User: A phenylalanine on one of the target's strands stands out at this site, with several binder side chains gathered around it. The target is an RNA 2',3'-cyclic phosphodiesterase from Pseudonocardiales, and the design is a 66-residue minibinder.

Target sequence: MRLFTALWPPREVVEALAAAVDAHPPWHPDGAWRPVDPGSWHLTLCFHGEDDAATRARELDRAFAGATAPRLRLAGTGTFPGVVWAGVAPPGALADLAVRAGADPSAFRAHLTLARRSRRDRDRPELAPGRPADRRSAPVEGRYWTPTEVLLVGSEPGGRYTPVHRVPLG

Starting binder: SRAERLLERMTPAEKFDYLQRLIDAILDGEASEEAVEAFELLVAEGGIGVDSELAEDALAEVERRR

Co-folded model of the target and the binder:
Amino acid sequence: MRLFTALWPPREVVEALAAAVDAHPPWHPDGAWRPVDPGSWHLTLCFHGEDDAATRARELDRAFAGATAPRLRLAGTGTFPGVVWAGVAPPGALADLAVRAGADPSAFRAHLTLARRSRRDRDRPELAPGRPADRRSAPVEGRYWTPTEVLLVGSEPGGRYTPVHRVPLG
Amino acid sequence: SRAERLLERMTPAEKFDYLQRLIDAILDGEASEEAVEAFELLVAEGGIGVDSELAEDALAEVERRR
């Protein structure tokens, strides 16, 4: 089973961001960008790949013992190749949780994927949000929250996410 | 292998950036056999904060091509 460890934003954060993105998408309206369903929005802490759910769950229980729940918000936008994402503030807010989940801090950049570029389009995303015109869209400005749990999530062929374990924070 | 030697020389930050480029190349159908091997090695190594949906899509594409 392919597994990853992540945070899911609370409902009120998701609803506010969905309204903002709907009103002012932070990507070029060229038809090449596919929005991620808001119910699937998450902040990945560590991708584990193929892994044993029971073993990983026990490791997470141990690793997150004594962890402090951070106070964070969604803020700003950025890109990876073929990806538009919302950023996290303050910088480094998720670093401790990511390390506890198994990520190297140098190989971690906190982000919430908002849209992906269509694979049918072979052109690079030259019109991606990194262009000045995309900065005229309303920047992502979320309110603060404190996560109450970390999820271990299973992925199956077909893109379904199944929570397989929860680790309380704080 | 050549991919293994390359990855041994990378810092974690370089591996993150490289993995993003490998995912993009795989999803565009442009990835060489060496790029696919490097991608699979990085995914198996773990500990990289890659977007899980992109990693899953790239893994599915690699499987389809076999």

How do they meet?

Expert: All structures and outcomes here are computed rather than measured, with changes in binding reflecting how a structure prediction model scores each variant's interface. That phenylalanine is target Phe47. The binder's second helix lies against target Phe80, Pro81 and Arg109, a loop pairs with the target's backbone, and the fourth helix reaches target Arg2, His42 and Arg116. Each variant is built on and compared with the incumbent, the best design so far.

User: What does F16W do in the second helix?

Expert: It leaves the score about level, so Phe16 stays. Both rings rest against target Phe80, Ala107 and Arg109, and the larger indole finds no additional partner.

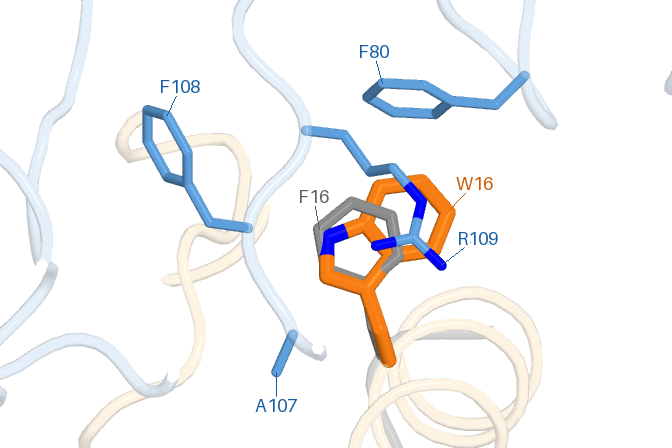
F16W beside target Phe80, Ala107 and Arg109, with the old side chain gray, the new one orange and target residues blue. Here and below, any dashes link polar atoms that lie close in one sampled model; the description keeps to bonds found in a majority of the models.

User: And I48F, in the loop?

Expert: This variant is predicted to bind far more tightly and becomes the incumbent. Binder Ile48 only grazes target Phe47 and Ala107, whereas Phe48 forms a backbone-to-backbone hydrogen bond with target Phe47. Binder Asp24 and Asp28 also gain salt bridges to target Arg117, though binder Gly49 loses its backbone bond to target Ala107. Such scattered changes suggest that the ring alters how the binder sits.

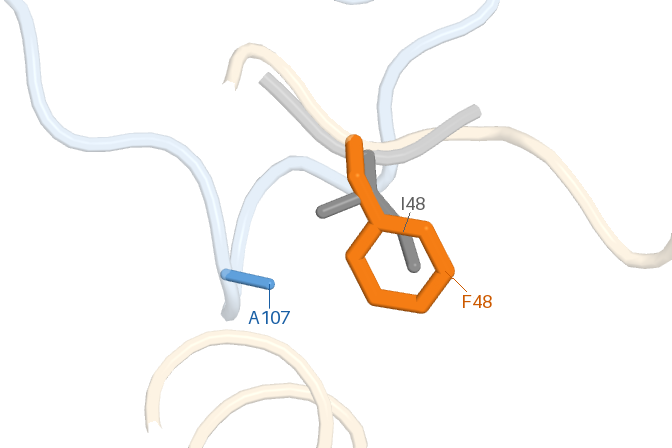
I48F next to target Ala107.

User: What about G49K, next along the loop?

Expert: It is far inferior by the score. Binder Gly49 lightly touches the target strand from Thr44 to Phe47, as well as target His111. With lysine, the binder cannot be placed reliably, perhaps because a long, charged side chain is hard to accommodate there.

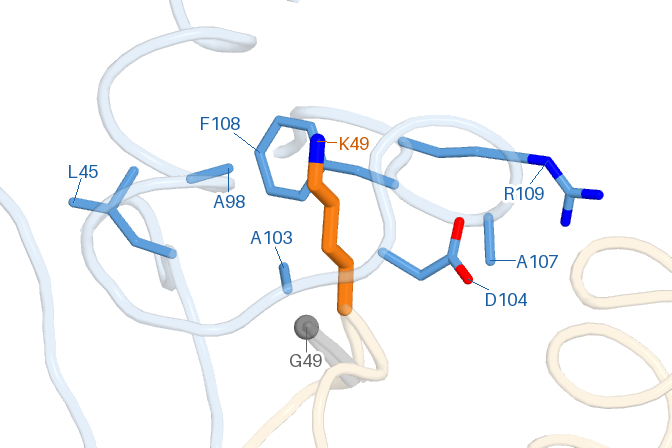
G49K laid onto the incumbent's pose, among target Leu45, Ala107, Phe108 and Arg109.

User: How does G47P fare in the same loop?

Expert: Predicted binding is much weaker. Binder Gly47 makes a backbone hydrogen bond with target Asp104, while the proline variant has no dependable pose. Proline lacks an amide hydrogen and restricts backbone angles, either of which could disrupt that pairing.

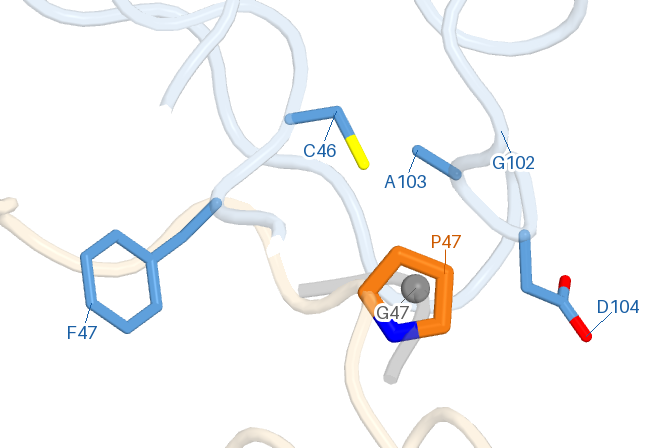
G47P near target Cys46, Phe47 and Asp104.

User: Back at position 48, what comes of F48L?

Expert: Leucine is far inferior by the score, and Phe48 is kept. The backbone bond to target Phe47 survives, so that bond alone cannot explain phenylalanine's advantage. Binder Glu53 and Asp57 lose contacts with target Gly158, which hints that the aromatic ring positions the fourth helix better than a branched aliphatic side chain does.

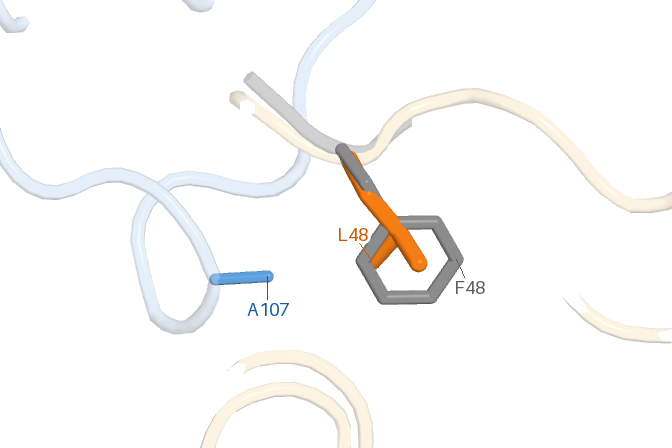
F48L alongside target Ala107.

User: What happens with E30N, in the loop after the second helix?

Expert: The variant is predicted to bind more weakly. Neither residue touches the target consistently, yet binder Asp24 and Asp28 lose their salt bridges to target Arg117. The effect seems indirect, possibly from removing negative charge near a basic part of the target.

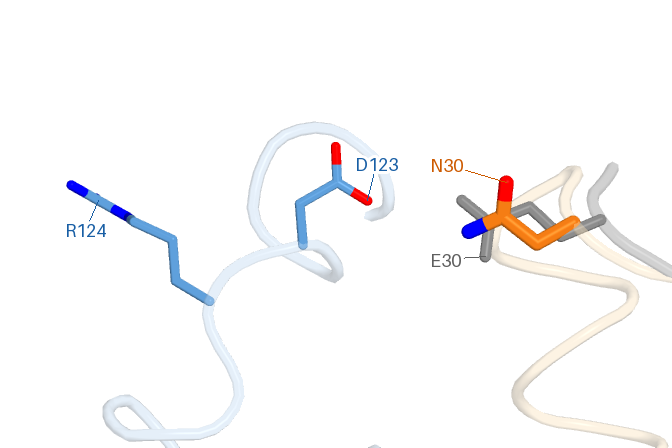
E30N shown with target Asp123 and Arg124.

User: How about P12V, early in the second helix?

Expert: By the score, it is inferior. Valine keeps proline's contact with target Asp104 and adds target Ser106, but binder Phe16 loses its packing with target Phe80, as does binder Asp51 with target Thr113. A small shift of the helix may cost more than the local contact brings.

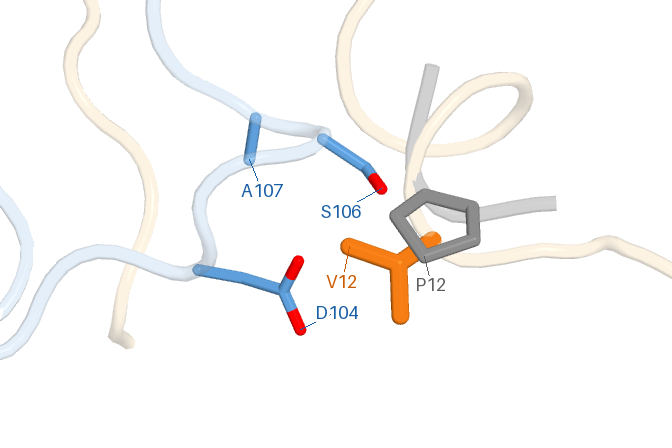
P12V beside target Asp104, Ser106 and Ala107.

User: And L59P, in the fourth helix?

Expert: Much weaker binding is predicted. Binder Leu59 lies against target Arg2 and Phe47, while proline merely brushes that arginine, and binder Val50 also loses its packing with target Phe47. Proline probably distorts the helix besides removing a useful hydrophobic contact.

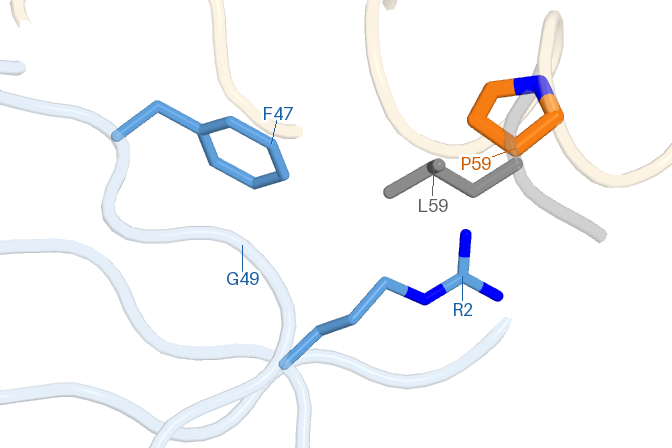
L59P near target Arg2, Phe47 and Gly49.

User: What does E53Q do in that helix?

Expert: It is superior by the score and joins I48F in the incumbent. Binder Glu53 has a salt bridge with target Arg116. Gln53 gives that up but still leans on the arginine, and it hydrogen-bonds to target Tyr161 and the backbone of target Glu156 and Gly159. An amide can donate hydrogen bonds as well as accept them, which probably suits these backbone groups better than a carboxylate does.

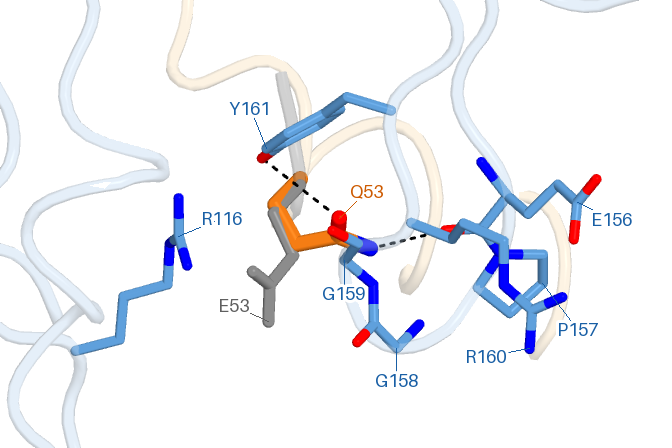
E53Q among target Arg116, Glu156, Gly159 and Tyr161.

User: What is the result of P12H?

Expert: Predicted binding is essentially unchanged, and Pro12 remains. Histidine sits against target Asp104 as proline does and adds a hydrogen bond to it, with no evident benefit.

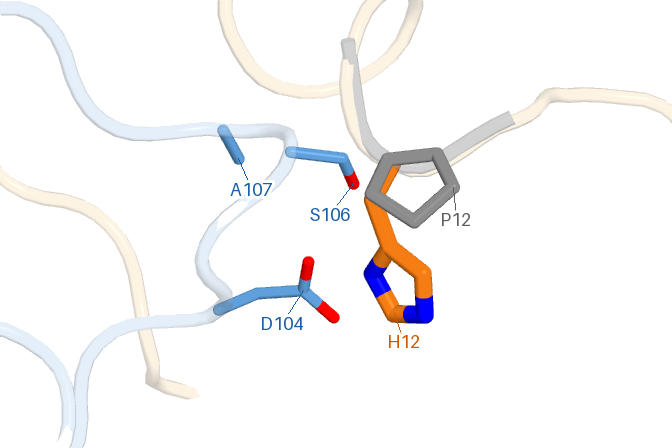
P12H with target Asp104, Ser106 and Ala107.

User: How does G47P fare with Gln53 in place?

Expert: It is again far inferior by the score. The incumbent still pairs its Gly47 backbone with target Asp104, and proline again leaves the binder's placement uncertain. The loop appears intolerant of proline at this position in either background.

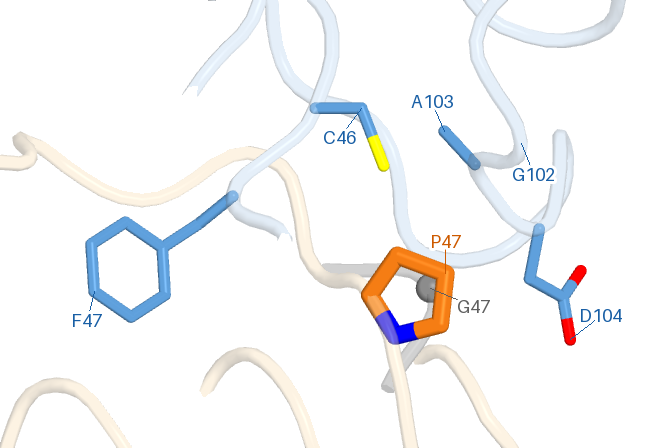
G47P beside target Phe47, Gly102, Ala103 and Asp104.

User: What about R21M, in the second helix?

Expert: This replacement is predicted to bind far more weakly. Binder Arg21 only skims target Pro81, yet the methionine variant yields no trustworthy pose. That light contact does not explain so large a loss.

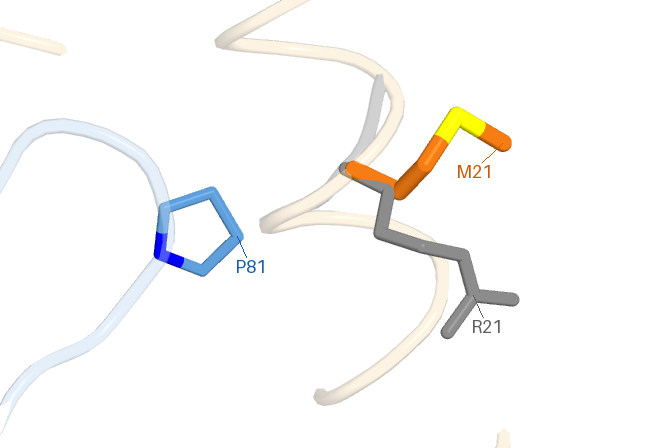
R21M laid onto the incumbent's pose, near target Pro81.

User: And D57G, in the fourth helix?

Expert: The score ranks it far inferior. Binder Asp57 has only glancing contact with target Pro157 and Gly158, and glycine has no steady partner. Binder Gln53, one turn away, loses its bonds to the backbone of target Glu156 and Gly159. Glycine may loosen the helix that holds the glutamine in position.

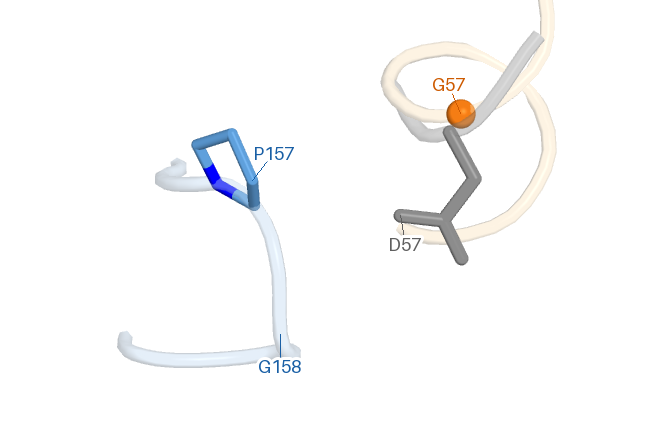
D57G next to target Pro157 and Gly158.

User: What comes of Q20I, in the second helix?

Expert: Binding is expected to be much weaker. Binder Gln20 nestles against target Phe80 and Pro81, but with isoleucine no reliable complex emerges. Although those partners are hydrophobic, a side chain that branches close to the backbone may have an unsuitable shape.

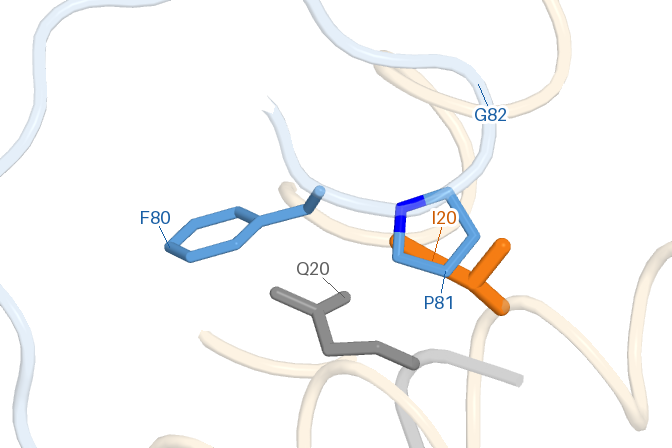
Q20I laid onto the incumbent's pose, beside target Phe80, Pro81 and Gly82.

User: Returning to the loop, what does G49N do?

Expert: It is far superior by the score, so the incumbent now carries I48F+G49N+E53Q. Where glycine made only light contact, binder Asn49 hydrogen-bonds to the backbone of target Thr44 and Arg109 and fits against target Thr44, Leu45 and Phe108. A short, neutral amide seems able to link two stretches of target backbone in a space that does not suit lysine.

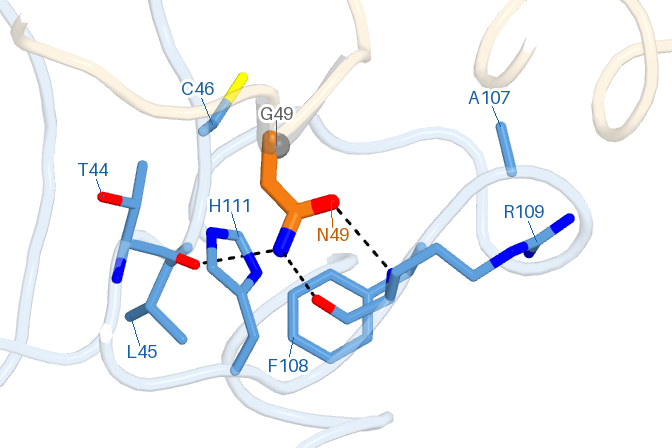
G49N among target Thr44, Leu45, Phe108 and Arg109.

User: And its neighbor, V50P?

Expert: Tighter binding is predicted, and the replacement is carried forward. In the incumbent, Val50 only brushes target Thr44, Phe47 and His111, whereas Pro50 settles against target Phe47, although binder Asn49 loses its contact with target Leu45. Proline rings often pack well on aromatic ones, and this one may also steady the loop.

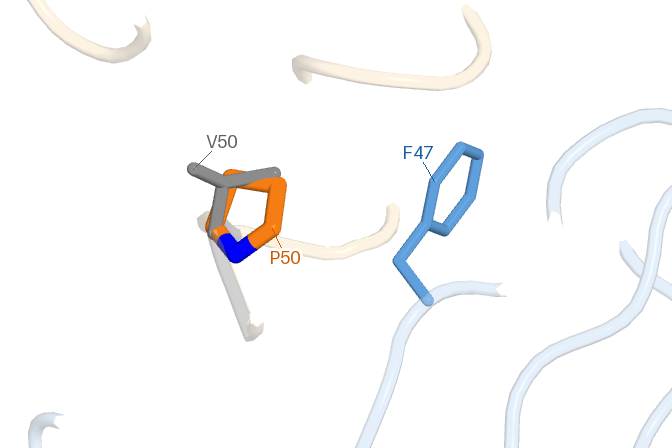
V50P beside target Phe47.

User: How does P12Y compare?

Expert: It scores about the same, so the incumbent stands. Binder Pro12 now touches target Asp104, Ser106 and Ala107, and tyrosine keeps only the first. Since histidine is also tolerated, valine's drawback may be its branching near the backbone rather than its size.

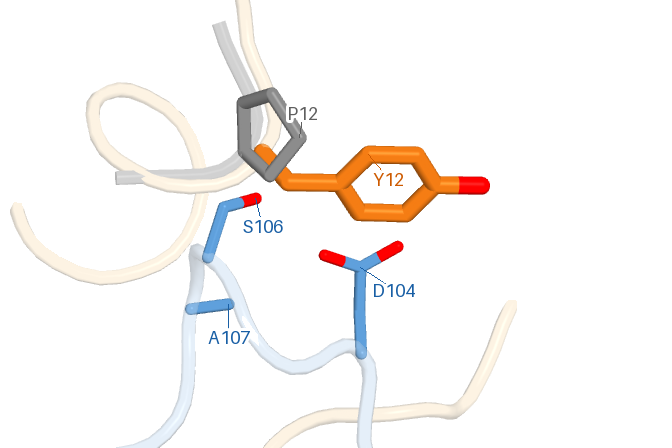
P12Y near target Asp104, Ser106 and Ala107.

User: What happens with N49L?

Expert: Leucine is predicted to bind far more weakly, and Asn49 stays. The asparagine bonds to the backbone of target Thr44 and Arg109, while the leucine variant cannot be positioned with confidence. The two side chains are similar in size, which suggests that this spot needs the polar amide.

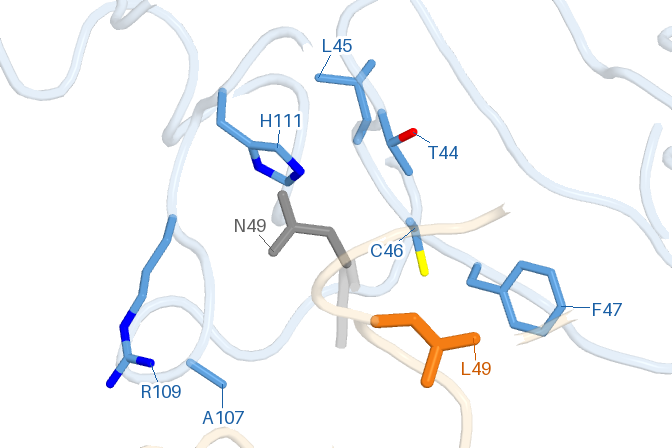
N49L among target Thr44, Leu45, Arg109 and His111.

User: Which design is best overall?

Expert: I48F+G49N+V50P+E53Q is far superior to the start by the score, and its interface is predicted with confidence.

Its sequence: SRAERLLERMTPAEKFDYLQRLIDAILDGEASEEAVEAFELLVAEGGFNPDSQLAEDALAEVERRR

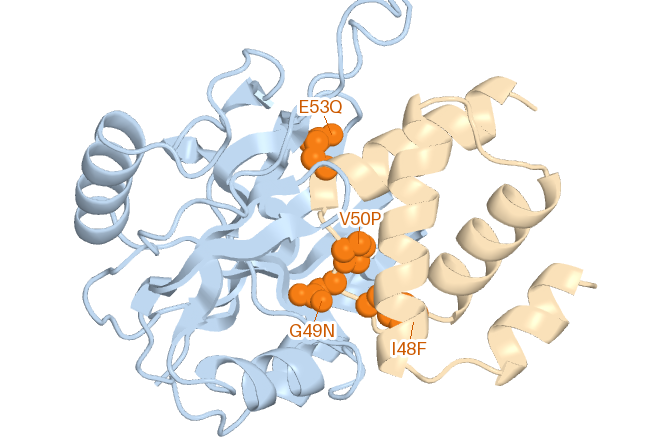
The whole final complex, with the target pale blue, the binder pale orange and the side chains that differ from the start as orange spheres.

User: So what does this target want from a binder?

Expert: The predictions favor a loop that satisfies the target's backbone. Binder Gly47 pairs with target Asp104, aromatic Phe48 pairs through its backbone with target Phe47, the Asn49 amide bridges target Thr44 and Arg109, and Pro50 rests on target Phe47.

In the fourth helix, they favor a neutral amide at position 53, facing target Glu156, Gly159 and Tyr161, and hydrophobic Leu59 against target Arg2 and Phe47. In the second, an aromatic ring at position 16 and glutamine at 20 cover target Phe80. Acidic residues meet the target's arginines, with binder Asp17 at Arg109, Asp24 and Asp28 at Arg117 and Arg119, Asp51 at Arg116, and Glu56 and Glu63 at Arg2, though no variant tests these directly.

In the binder, the predictions argue against proline at 47 or 59, glycine at 57, isoleucine or leucine at 48, lysine or leucine at 49, isoleucine at 20 and valine at the otherwise tolerant position 12. They also favor keeping binder Arg21 and Glu30, however little those residues touch the target.